Mutating a minibinder against an RNA polymerase sigma-70 region 4 domain-containing protein

The starting design was an 83-residue helical minibinder, modelled against an RNA polymerase sigma-70 region 4 domain-containing protein from Coriobacteriales. All structures and binding outcomes described here came from computation, not experiment.

Target sequence, possibly one domain of the protein: MSDGFLGATDARAWWSTVRAASRDLARMERAVGRMRAREGLRGAPVSGTGRSSGPRDANRATDARMDYEAACAPAMESARSLLGTADRLLWGDAGGGVAELLGATAASVVRLRHVDALPWSDVARSLSLSPSTCRQMEGVAMDLMDALGPGRVLDGNGCATEPMDI

Starting binder sequence: MKIIKILKELEEINKSKPESLEDVILILMVYNRNEELFLELVKGIKKEEDKEIKKEKAKRLWKFLELNAKENEKEFKEIIKKK

The binder rested its third and fourth helices on a helical face of the target. From helix 3, L37 lay against target L101, L144 and L148, while L41 met target D143 and L144. Nearby, E40 leaned on target L148 and formed a salt bridge with target R152. From helix 4, K57 touched target D143, and R60 stretched across target Q136, G139 and V140 and formed a salt bridge with D143. Binder K63 contacted target Q136, and F64 sat against target L102 and V140.

Each mutant carried its mutations on the running best, which began as this design.

Predicted binding after R33T/L41S was sharply reduced. The mutant could not be placed reliably on the target, so its new contacts were unknown. Binder R33, in a loop, had made no lasting contact, whereas L41 had covered target D143 and L144. Small, polar serine would leave that patch poorly filled, a plausible but unisolated cause.

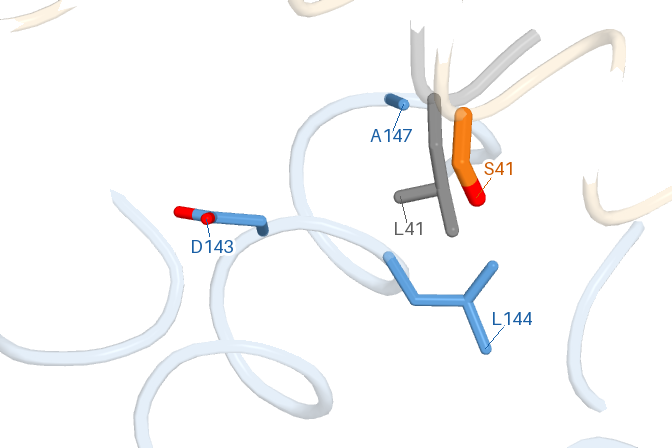
L41S near target D143, L144 and A147, with the old side chain gray, the new one orange and target residues blue. Dashes in these pictures mark polar contacts in a single prediction; only those that persist from model to model count as bonds in the text.

For L61I/K63N, the computed consequence was a large loss, with no dependable model of the complex. Both positions lay in helix 4, where L61 had grazed target V140 and K63 had rested on target Q136. Isoleucine branches close to the backbone and asparagine is shorter than lysine, but this pair alone could not show which change mattered.

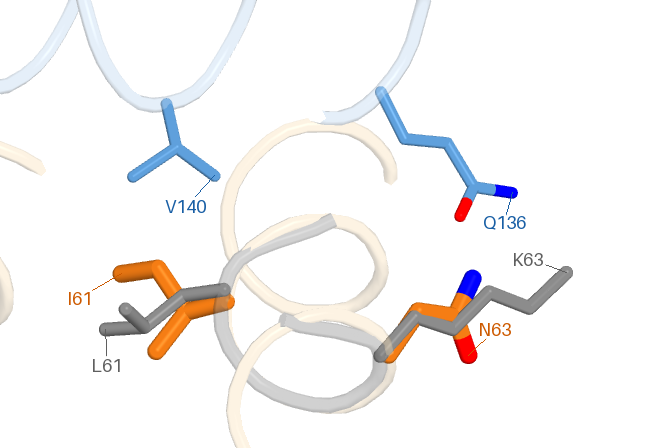
K63N and L61I with target Q136 and V140.

Carrying E40T/R60H, the binder was predicted to bind far worse than the running best, and its position became uncertain. Threonine lacks the charge that paired E40 with target R152. Histidine is shorter than arginine and usually neutral, a poor substitute opposite target D143. Giving up these salt bridges together probably contributed.

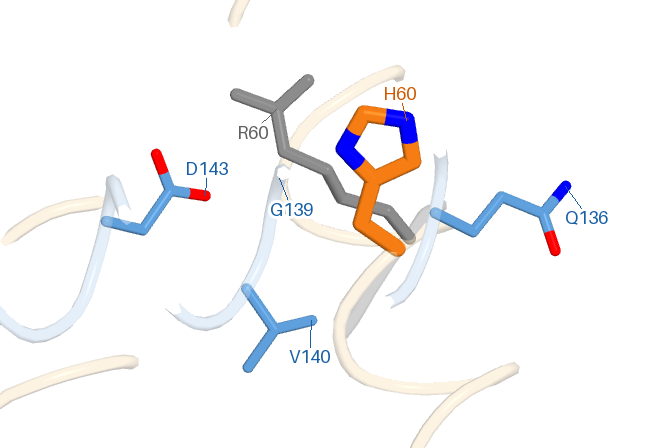
R60H with target Q136, G139, V140 and D143.

After K2R/K57N, modelled binding fell steeply, and no trustworthy arrangement emerged. Binder K2, in helix 1, had no regular partner on the target, and arginine kept its charge. K57N withdrew a long, positive side chain from beside acidic target D143, making it the more obvious suspect.

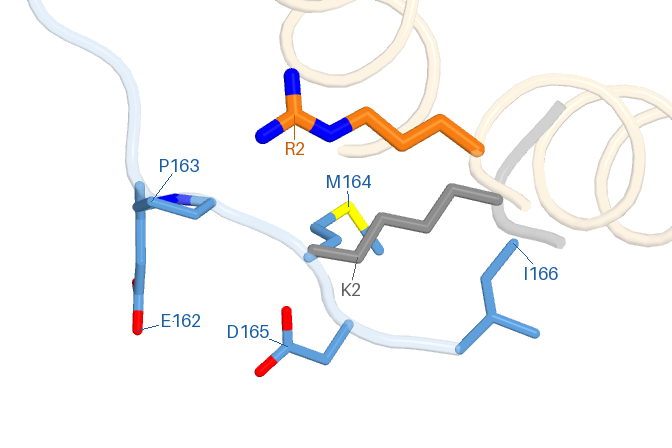
K2R with target residues E162 through I166.

E11I/K57R brought a predicted loss. Position 11, in helix 1, stayed out of the interface. The new R57 kept the contact with target D143 and added a salt bridge, but binder E40 stopped lying closely against target R152. An extra salt bridge thus did not guarantee a better design, although E11I could also have been responsible.

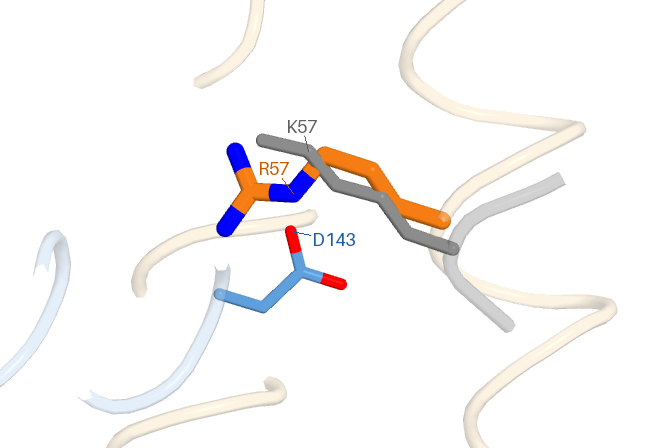
K57R beside target D143.

With K43Y/L61I, the binder was expected to bind much more weakly, and the complex could not be modelled with confidence. K43, in helix 3, had not engaged the target, and L61 had only skimmed target V140. Both mutants containing L61I had now fared badly, suggesting that the branched side chain disturbed helix 4 or its seating, though it was never tested alone.

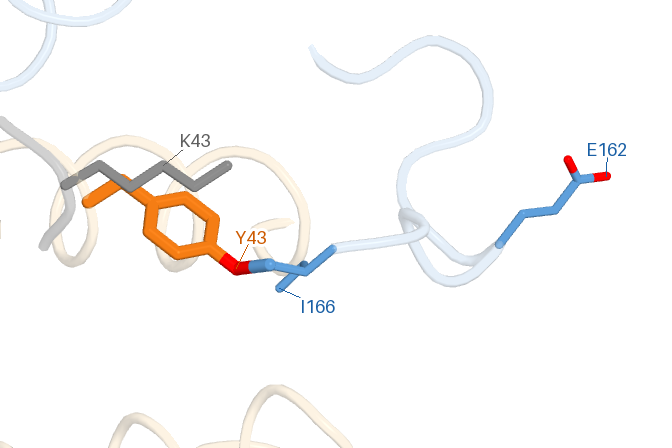
K43Y with target E162 and I166.

Predicted binding after K2H/E36H was essentially unchanged. Binder H2 remained clear of the target, while H36, in helix 3, brushed the target loop residue T161, which E36 had not steadily reached. Such a glancing contact apparently offered little, and the running best stayed in place.

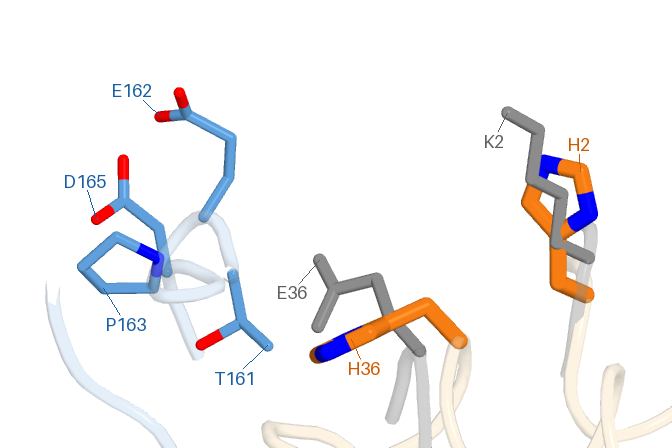
E36H and K2H with target T161, E162, P163 and D165.

The computed effect of E40Q/L41I was a loss. Neutral Q40 still lay on target L148 but lost its contact and salt bridge with target R152. I41 kept target L144 and let go of D143. Binder R60 also came near target R12, a like charge. These conservative substitutions suggested that charge at position 40, shape at 41, or both were important.

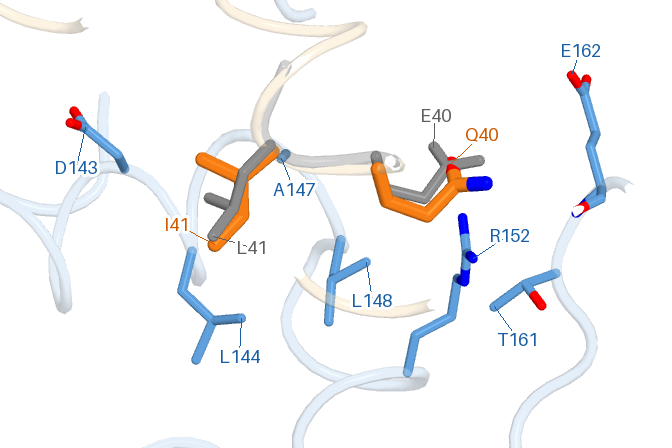
E40Q and L41I with target D143, L144, A147, L148, R152, T161 and E162.

Bearing R60L/F64M, the binder was predicted to fall far below the running best and had no well-defined placement. Leucine could not reproduce the R60 salt bridge with target D143, and flexible methionine replaced the flat ring that had covered target L102 and V140. As with R60H, removing this arginine accompanied a severe decline, though again alongside another mutation.

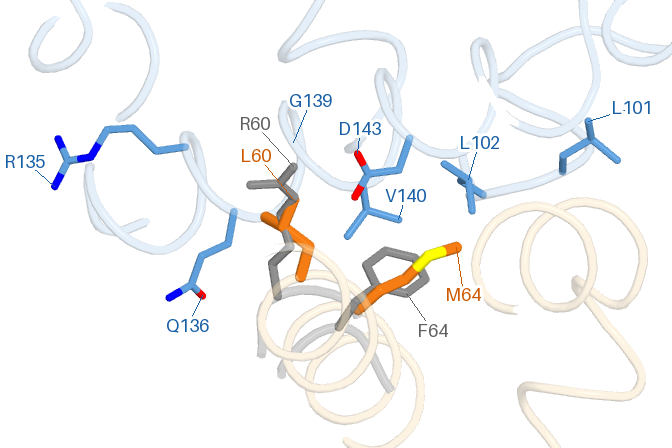
R60L and F64M, laid onto the earlier design's pose, with target L101, L102, R135, Q136, G139, V140 and D143.

Following R33Y/F64V, modelled binding was reduced. The binder shifted, and the smaller V64 met target M137 and V140 but no longer L102. Y33 lightly touched target L101 and M164, binder M29 settled against M164, and binder E40 lost its close packing with target R152. The new contacts seemingly did not compensate, consistent with a preference for a large ring at position 64.

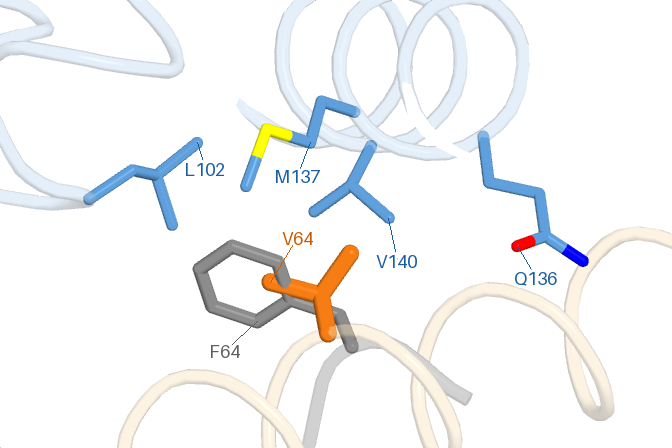
F64V with target L102, Q136, M137 and V140.

E35Q/L37Y made no appreciable difference to the predicted interaction and was not kept. In helix 3, Q35 gave up a faint contact with target M164. Y37 retained target L101 and L148 while losing L144, so this hydrophobic patch appeared to accept an aromatic ring without rewarding it.

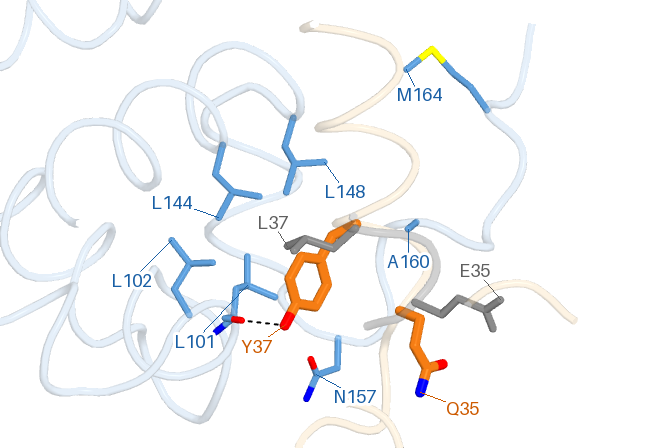
L37Y and E35Q with target L101, L102, L144, L148, N157, A160 and M164.

Carrying R33I/K63N, the binder was predicted to bind better than the running best, and took its place. I33, like the arginine before it, made no persistent contact. N63 stayed against target Q136 and added a hydrogen bond, a natural pairing between amides. That bond may have helped, though R33I could have contributed indirectly. The result also pointed further toward L61I as the problem in L61I/K63N.

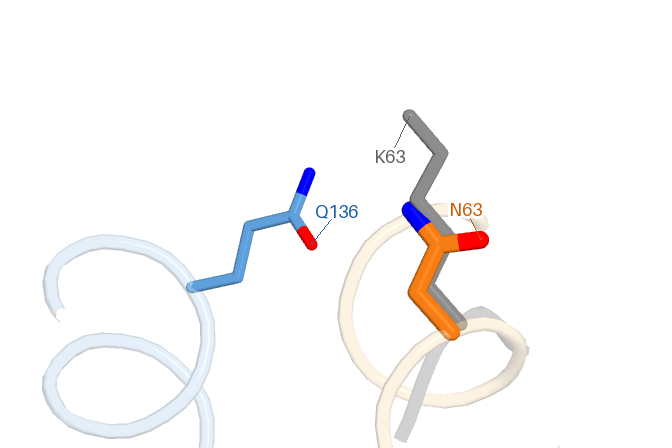
K63N beside target Q136.

Expected binding after L41Q/K57R dropped heavily, leaving no credible bound structure. Polar glutamine replaced the leucine next to target L144, and a bulkier arginine replaced the lysine beside target D143. Every substitution tried at either position had now appeared in a poorer mutant, which argued for retaining L41 and K57.

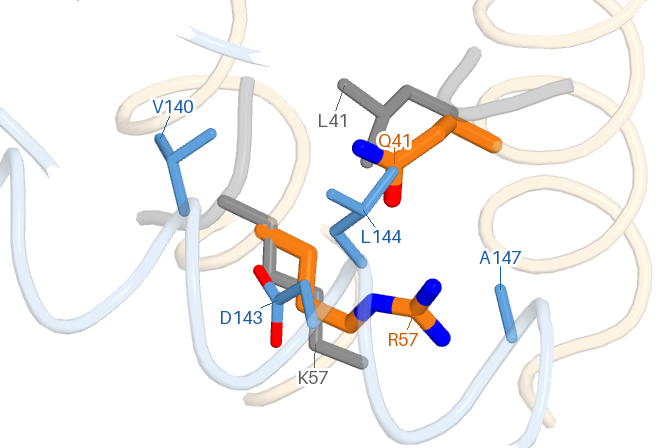
L41Q and K57R with target V140, D143, L144 and A147.

For G44A/I53K, the computed consequence was a gain, and both mutations joined R33I/K63N in the running best. A44, in helix 3, just reached target A147, while position 53, in helix 4, stayed off the target. So light a contact explained little. Alanine favors helices more than glycine does, and lysine suits solvent better than isoleucine, so either might have steadied the binder.

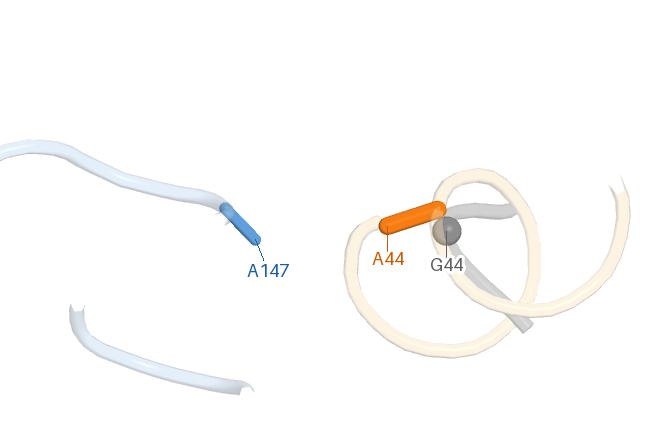
G44A beside target A147.

With E11L/F38Y, the binder was predicted to bind far better than the running best, and both mutations were kept. L11 remained outside the interface, and Y38, in helix 3, lay against target L102 as the phenylalanine had. Elsewhere, binder V30 gained contact with target M164, while L41 lost D143. These contacts did not account for so large a gain, and neither mutation could be credited separately.

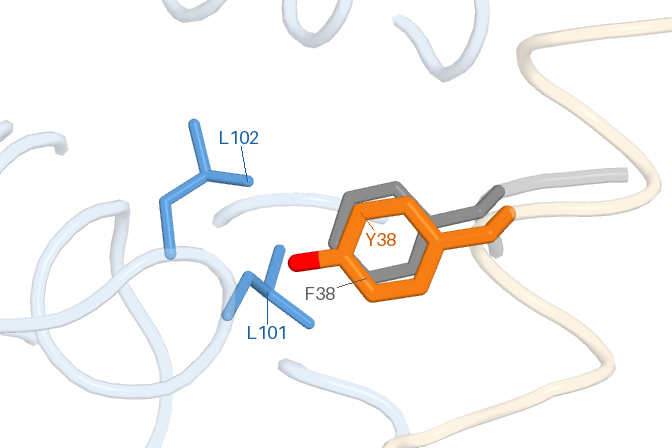
F38Y with target L101 and L102.

This last mutant was the best overall. It combined E11L/R33I/F38Y/G44A/I53K/K63N, had a confidently modelled interface and was predicted to bind far better than the starting design.

Final binder sequence: MKIIKILKELLEINKSKPESLEDVILILMVYNINEELYLELVKAIKKEEDKEKKKEKAKRLWNFLELNAKENEKEFKEIIKKK

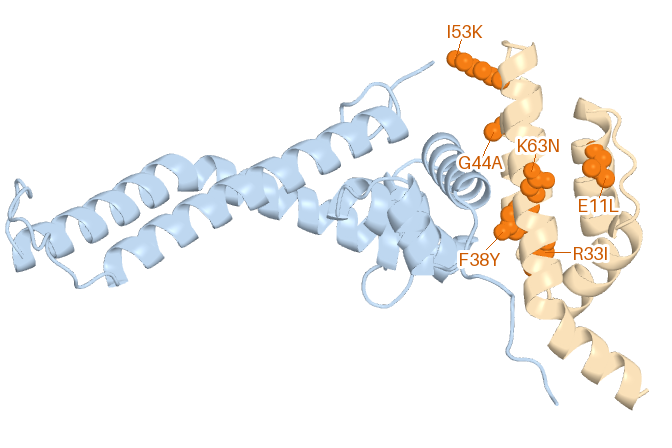
The whole final complex, with the target pale blue, the binder pale orange and side chains differing from the start as orange spheres.

For this target, the predictions favored a hydrophobic center with matched polar groups around it. Binder L37 and L41 covered the patch formed by target L101, L144 and L148, with tyrosine apparently tolerated at 37. Aromatic Y38 and F64 met target L102, F64 also reached V140 and M137, and binder L67 joined it at M137. Around this center, the favored designs kept acidic E40 opposite target R152, long, basic R60 and K57 beside target D143, and an amide at 63 to hydrogen-bond with target Q136. In the final model, binder V30 and Y31 also rested on the target loop at M164, and binder N34 hydrogen-bonded to the backbone of target G158.

The predictions weighed against removing the charge at 40 or 60, making 41 polar or branching it near the backbone, shrinking the ring at 64, replacing K57 with asparagine or arginine, and placing isoleucine at 61. Because the mutations came in pairs, each of these preferences remained an inference.